# Recognizing a strand and its flanking loops on an imine deaminase

A leucine lies at the centre of the chosen site on the reactive intermediate/imine deaminase from Actinomycetes. It belongs to a strand with an exposed backbone, near a pair of aspartates and a proline-rich loop. The starting design, a 68-residue minibinder, laid two helices across this surface.

Target sequence: MSFTTITTRSAPSPAGAYSQGRRIGPFLQICGQIATDPATGAPLEADAAGQTRRVLEQLEAILGADGAGWDDVLMVRVYLASDDDFDAMDAAYRSVLAEPFPPRTTVTAGLAPGALIEVDALAVHT

Starting binder sequence: SVEEVRRTGEAKLERFREQADQQVEKFAAKGLSDEDLDKLEAFFEAQYATQAERLARRLEKAERLAQQ

In silico complex, binder last:
Amino acid sequence: MSFTTITTRSAPSPAGAYSQGRRIGPFLQICGQIATDPATGAPLEADAAGQTRRVLEQLEAILGADGAGWDDVLMVRVYLASDDDFDAMDAAYRSVLAEPFPPRTTVTAGLAPGALIEVDALAVHT
Amino acid sequence: SVEEVRRTGEAKLERFREQADQQVEKFAAKGLSDEDLDKLEAFFEAQYATQAERLARRLEKAERLAQQ
């Protein structure tokens, strides 16, 4: 069993010691994404809805680099800087993903400066 | 309130279990091996346990605050 590192220029380059995604067998783990401005790579200046859509766009790019899509996502984890942003995040999330939704865990956490939301995903495809 | 924390938390756990079962069925239909399906089930049991532990801690905190 070997692993494959997933990279794409359509999502932000790693800012530290991690990969955008890593595959072993049918399993792909995508690193936590925070919203970045695609033109500059800097943190995106947007409200929770805008940051959510951007993060999901980045996840989709990483999935696509592995030949996967949203239908292959097993589980999503959402990290919010504040519970106050839950409804805005959820509405934007539903505008991007379609039913049936994968299981999702949402928690509050300390995030990088300027980040309102961070999302990771585990996908499965053969 | 303590009761609201319990009610919403338990509803979230049940919804998670339902969605996890649907995912296992979906990937079985996609041809994932029995060995890998077992891994998916084990993964979801671990996630459920984590969420259940978090609910228990939130209930403990809510009960302590209600006693102040």

All structures and binding effects described here are computed predictions and may be mistaken. Each variant was made from the running best and compared with it. Substitutions always refer to the binder.

## 1. F44W

F44, in the binder's second helix, rested against target L74 and P103. Replacing it with tryptophan was predicted to reduce affinity sharply. No reliable binding mode emerged, perhaps because the larger ring system could not fit between the helix and the target.

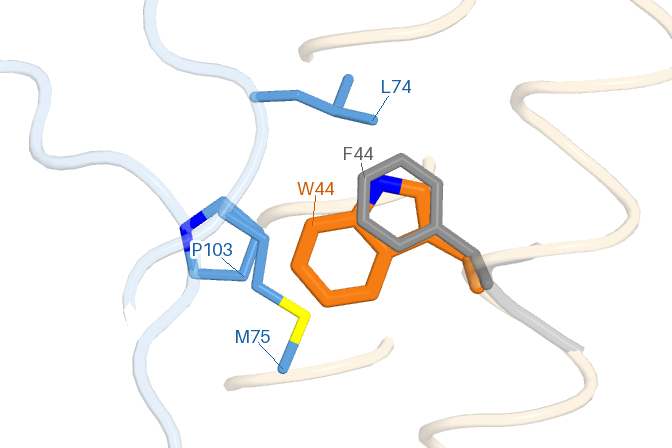
F44W is overlaid on the earlier pose near L74, M75 and P103, with the old side chain gray, the new one orange and target residues blue. Each close-up shows one of several predicted models, with close polar atoms joined by dashes; the description keeps to bonds found in a majority of the models.

## 2. Q23F, K26Y and F43R

In the first helix, Q23 hydrogen-bonded to the backbone of target V73 and L74, and K26 formed a salt bridge with target D71. F43, in the second, covered target L74, M75 and L122. The variant ranked far worse and could not be placed with confidence. Lost hydrogen bonds, a lost charge pair or an arginine on a nonpolar patch could each have been responsible.

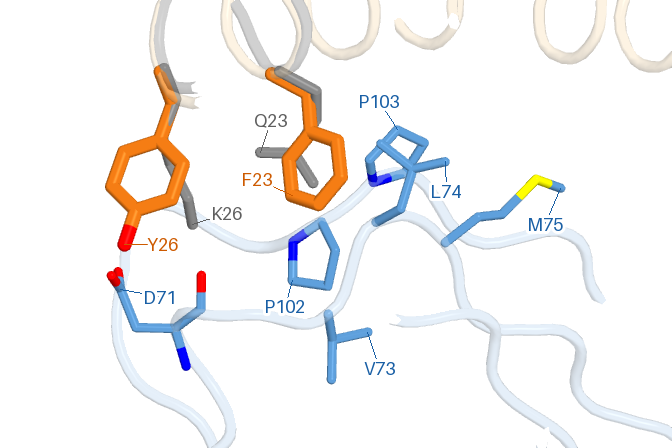
Q23F and K26Y are superimposed on the earlier pose beside target D71, V73 and L74.

## 3. D36V, K39R and Q47Y

Along the second helix, D36 touched target P26 and F27, K39 lay against target F27, and Q47 met target M75. The predicted effect of changing all three was strongly negative. The complex became too uncertain to interpret, and no single substitution could be blamed.

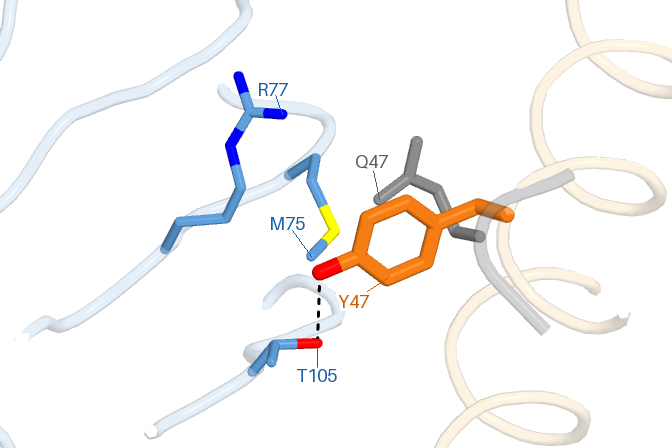
Q47Y is shown with target M75, R77 and T105.

## 4. Q19A

Q19 reached from the first helix to target P103. With alanine there, the design ranked worse. A19 still touched that proline, so the contacts offered little explanation, although a methyl group presumably covered less of the loop.

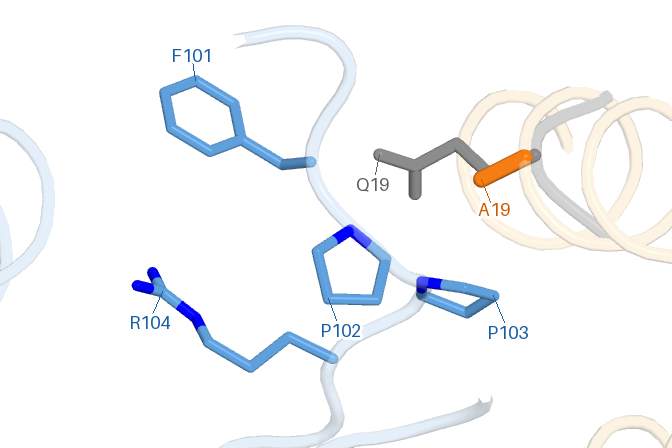
Q19A appears beside the target segment from F101 to R104.

## 5. Q19L and L40Y

This variant exchanged Q19, next to target P103, for leucine, and L40, which lay on target F27 and L74, for tyrosine. By the model, it was much less likely to bind. Its position on the target was unresolved. Tyrosine may have crowded a nonpolar space, but the loss of the Q19 amide could also have mattered.

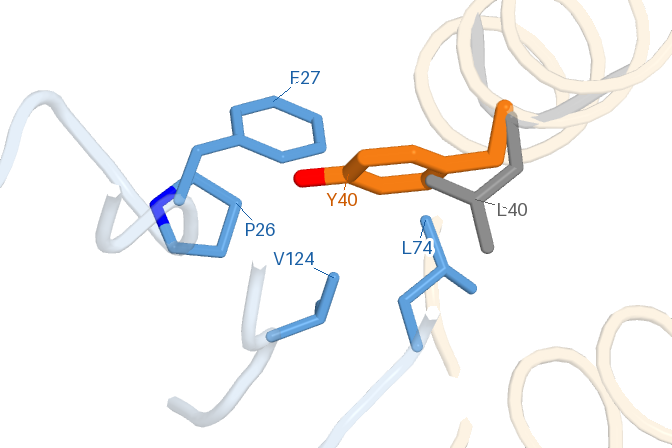
L40Y is laid onto the earlier pose among target P26, F27, L74 and V124.

## 6. F43I and R54Y

F43 covered target L74, M75 and L122, while R54, farther along the second helix, only grazed target V107. Together the substitutions were expected to enhance affinity, and the variant became the running best.

I43 kept the contacts with target M75 and L122 but left L74. Y54 settled against target V107 and hydrogen-bonded to T108, including its backbone. Binder Q47 also gained contacts with target R77 and T105, while binder F16 lost M75. Tyrosine's ring and hydroxyl plausibly suited this partly polar strand, though its contribution could not be separated from that of isoleucine.

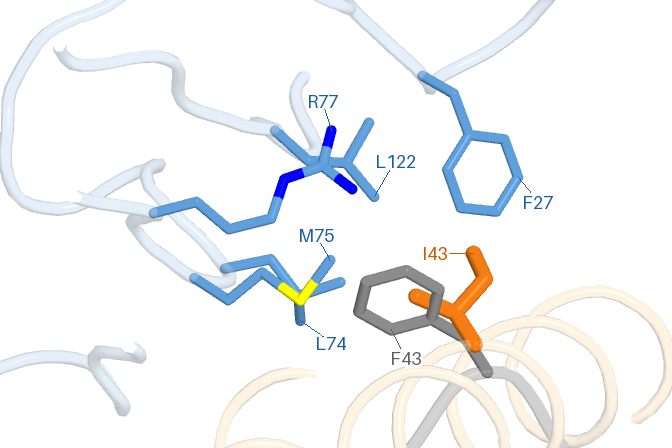
F43I is shown among target F27, L74, M75, R77 and L122.

## 7. Q19R, K26N and L40F

In the new running best, Q19 touched target P103 and hydrogen-bonded to the F101 backbone. K26 paired with target D71, and L40 sat on target F27 and L74. The triple substitution ranked far worse, with no dependable pose. Asparagine could not supply lysine's charge, and the other replacements added bulk, so several causes were possible.

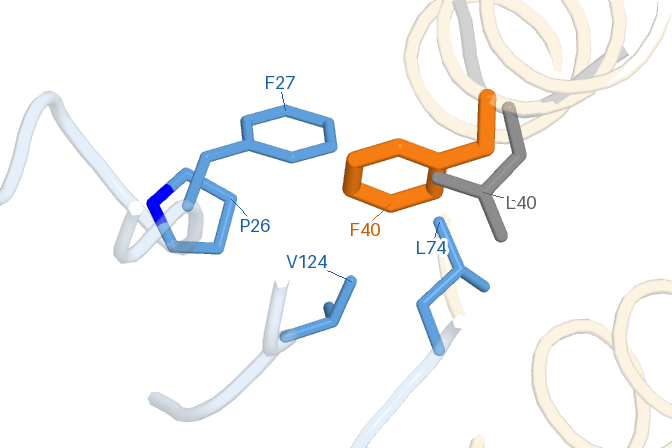
L40F is overlaid on the earlier pose near target P26, F27, L74 and V124.

## 8. L40F

Here only L40, the partner of target F27 and L74, became phenylalanine. The predicted effect was strongly negative. F40 retained both partners and added target V124, but binder L32 lost target P26 and binder D36 lost target F27. The ring probably pushed its neighbours off the surface, which would also fit the earlier variants with aromatics here. An added hydrophobic contact can come at the expense of the surrounding fit.

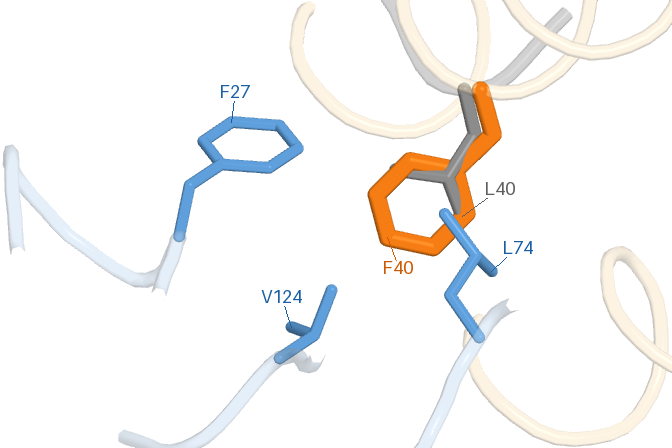
L40F is shown against target F27, L74 and V124.

## 9. A20N and F27L

In the first helix, A20 lay just within reach of target P103, and the binder's F27 spanned target D72, L74 and V124. Changing both was expected to reduce affinity greatly. No credible complex resulted. Leucine may have covered too little surface, or asparagine, a poorer helix former than alanine, may have disturbed the helix.

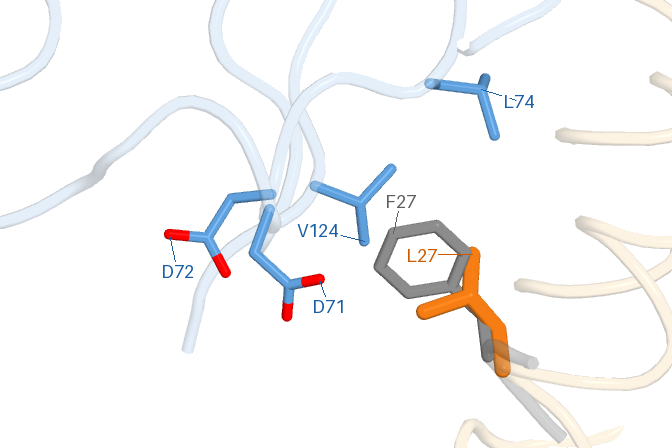
Binder F27L is superimposed on the earlier pose beside target D71, D72, L74 and V124.

## 10. F44L

F44 now contacted target L74, M75 and P103. Leucine in its place ranked better and was carried forward. L44 held on to L74 and M75 and released P103. Binder F16 gained target R104 and T105, and binder Q47 packed against T105, although binder L32 lost target P26. Taken with the tryptophan result, this suggested a tight space in which a smaller hydrophobe let the helices settle.

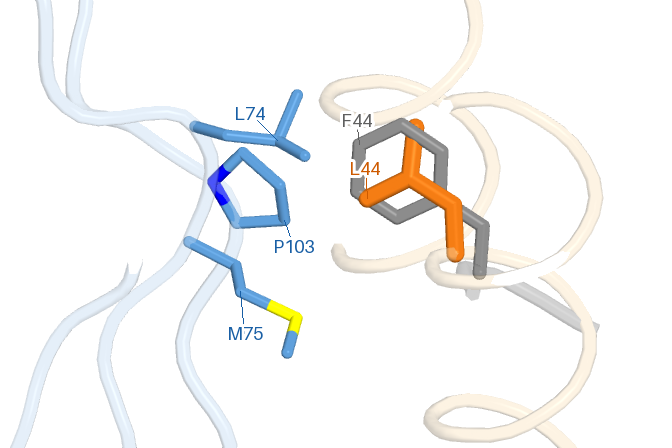
F44L is shown with target L74, M75 and P103.

## 11. Q23L

Q23 hydrogen-bonded to the backbone of target V73 and L74 while lying against L74 and P103. With leucine, the design was far less likely to bind, by the model, and had no well-defined pose. Leucine is similar in size but cannot hydrogen-bond through its side chain, so the amide probably helped position the first helix.

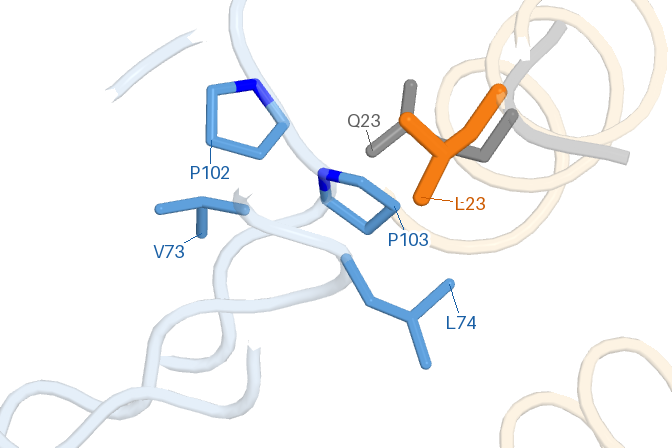
Q23L appears near target V73, L74, P102 and P103.

## 12. Q22H, K30R and Q51N

Q22 had no steady target partner, and K30 formed salt bridges with target D71 and D72. In the second helix, Q51 touched target T105 and hydrogen-bonded to the T106 backbone. The combined predicted effect was positive, and all three substitutions entered the running best.

H22 met target P100. R30 kept the salt bridges and hydrogen-bonded to the D71 backbone, while N51 hydrogen-bonded to target T105. Binder Q47 gained a hydrogen bond to target R77, though it and F16 no longer packed against T105. A ring against proline, arginine's multiple donors and a shorter amide were all plausible benefits, but none was tested alone.

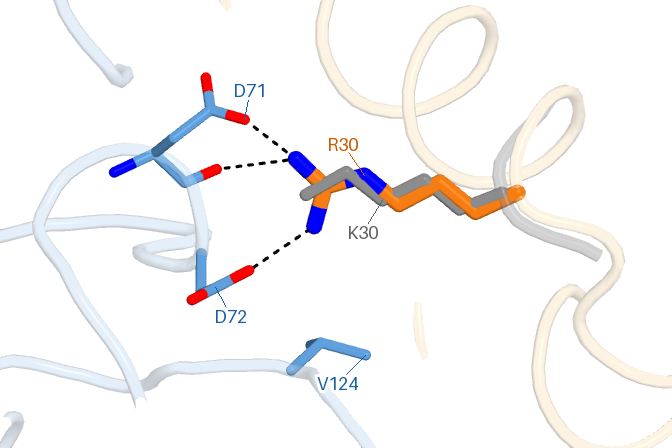
K30R is shown beside target D71, D72 and V124.

## 13. Q19Y

Q19 by now lay against target P102 and P103. The tyrosine variant ranked far worse. Y19 touched P103 and reached target L74, hydrogen-bonding to its backbone, and the binder shifted. Despite some new contacts elsewhere, binder K12, F16 and H22 lost their packing on target F86, R104 and P100, respectively. Since alanine had also ranked worse, this position seemed to prefer a flexible side chain of intermediate size.

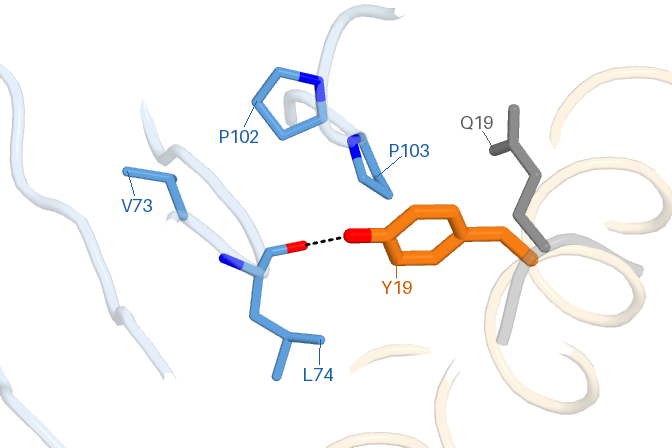
Q19Y is shown near target V73, L74, P102 and P103, with the old binder laid onto the new pose.

## 14. F16Y, F27V and L40A

Binder F16 rested on target P103 and R104, binder F27 on target D72, L74 and V124, and L40 on target F27 and L74. Replacing them was expected to reduce affinity substantially. Y16 only brushed R104, V27 scarcely reached L74, and A40 kept just target F27. Binder Q23 also lost its packing on L74. Added contacts from binder K26 and R30 apparently could not offset this hollowing of the hydrophobic centre.

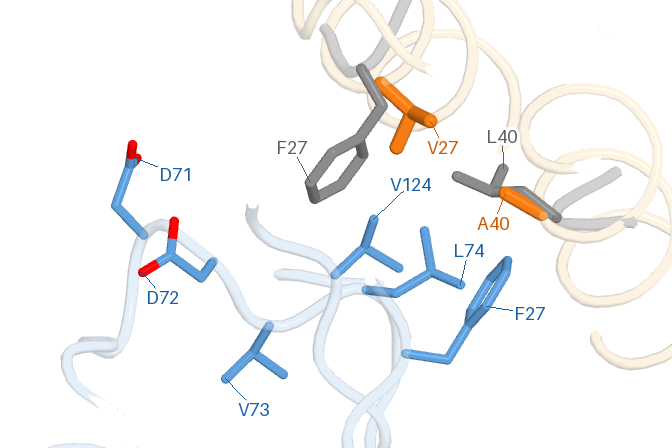
Binder F27V and L40A are shown with target F27, D72, L74 and V124.

## 15. K12Y and K26Y

K12, early in the first helix, leaned on target F86. K26 bound target D71 through a salt bridge and a backbone hydrogen bond. The double tyrosine variant ranked far worse and gave no trustworthy pose. Every variant that replaced K26 had fared badly, consistent with a need for its charge, but each carried other substitutions.

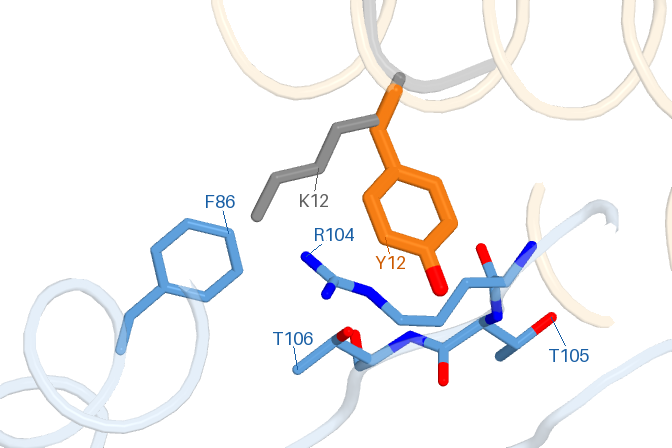
K12Y is overlaid on the earlier pose near target F86, R104, T105 and T106.

## 16. F16M, D36E and L44N

F16 contacted target P103 and R104, D36 touched target P26 and F27, and L44 covered target L74 and M75. The model made this variant much less likely to bind and left its placement uncertain. A polar asparagine against leucine and methionine was a reasonable suspect, as was the loss of the F16 ring.

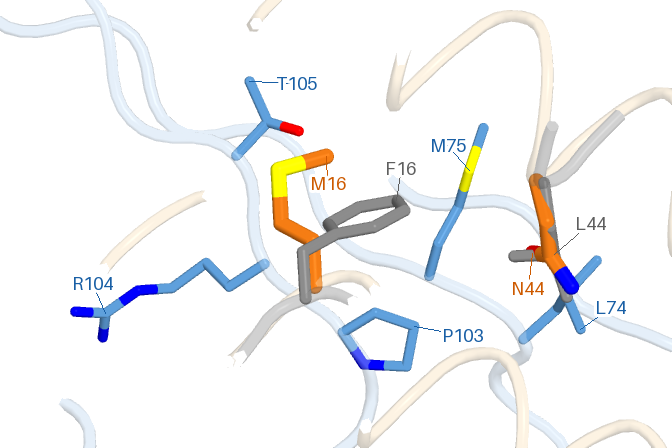
F16M and L44N are laid onto the earlier pose beside target L74, M75, P103 and R104.

## 17. N51D

N51 touched target T105 and hydrogen-bonded to it. Aspartate left the ranking about the same and was not adopted. D51 made the same contacts, presumably because either side chain can accept a hydrogen bond from threonine.

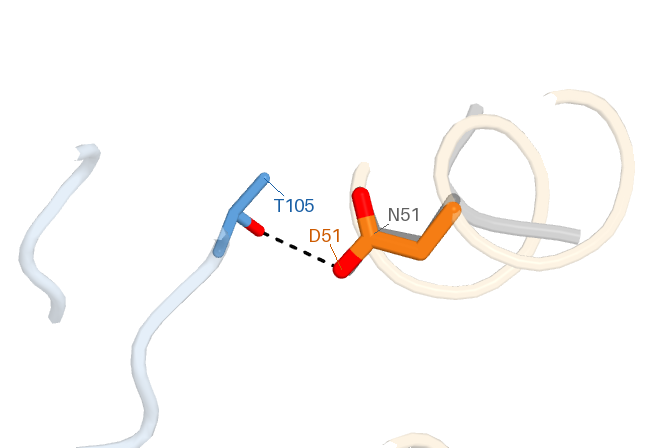
N51D is shown beside target T105.

## 18. Q23I

Q23, still hydrogen-bonded to the backbone of target V73 and L74, was changed to isoleucine. The predicted effect was negative. I23 packed against target L74, P102 and P103, but the hydrogen bonds were gone. As with leucine, nonpolar surface seemed a poor replacement for an amide that could satisfy the target backbone.

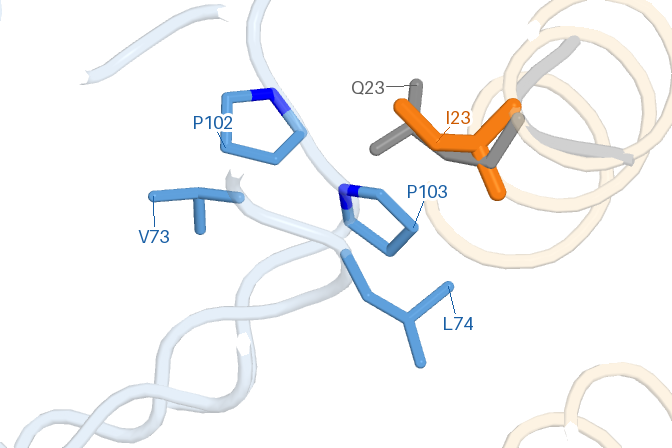
Q23I is shown among target V73, L74, P102 and P103.

## 19. I43L, L44M and Q47A

I43 touched target F27, M75 and L122, and L44 covered target L74 and M75. Q47 lay on target M75 and R77 and hydrogen-bonded to the arginine. The variant ranked worse. M44 added target P103, but L43 lost M75, and A47 barely reached M75 and gave up R77. Thinner coverage of the methionine and the missing hydrogen bond may both have contributed.

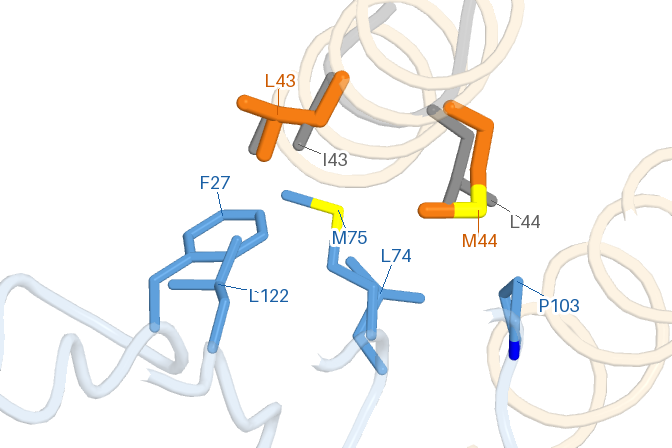
I43L and L44M are shown with target F27, L74, M75, P103 and L122.

## The resulting design

The best design overall was variant 12, which carried Q22H, K30R, F43I, F44L, Q51N and R54Y. It ranked far better than the start, and its interface was predicted with confidence.

Final binder sequence: SVEEVRRTGEAKLERFREQADHQVEKFAARGLSDEDLDKLEAILEAQYATNAEYLARRLEKAERLAQQ

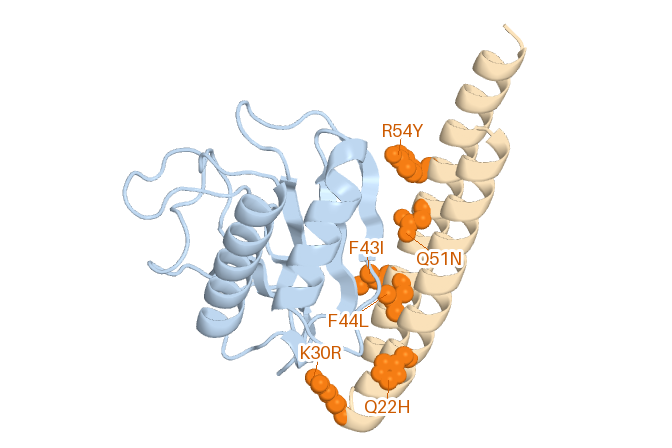
The final complex is shown with the target pale blue, the binder pale orange and side chains that differ from the start as orange spheres.

## What this target wants from a binder

The predictions favored closely fitted hydrophobic cover over target F27, L74, M75, L122 and V124, supplied by binder F27, L40, I43 and L44. Leucine was preferred to aromatics at 40 and 44. Beside this patch, they favored glutamine at binder position 23 for the backbone of target V73 and L74, and glutamine at 19, alongside F16, for the loop around target P103.

The remaining preferences rested mostly on combined substitutions. The better-ranked designs placed positive charges at binder positions 26 and 30 against target D71 and D72, histidine at 22 on target P100, glutamine at 47 by target M75 and R77, and tyrosine at 54 on target V107 and T108. At 51, asparagine and aspartate served about equally against target T105.

The predictions weighed against aromatic bulk at binder positions 19, 40 and 44, against trimming several central hydrophobes at once, and against trading the backbone hydrogen bonds of Q23 for nonpolar contact.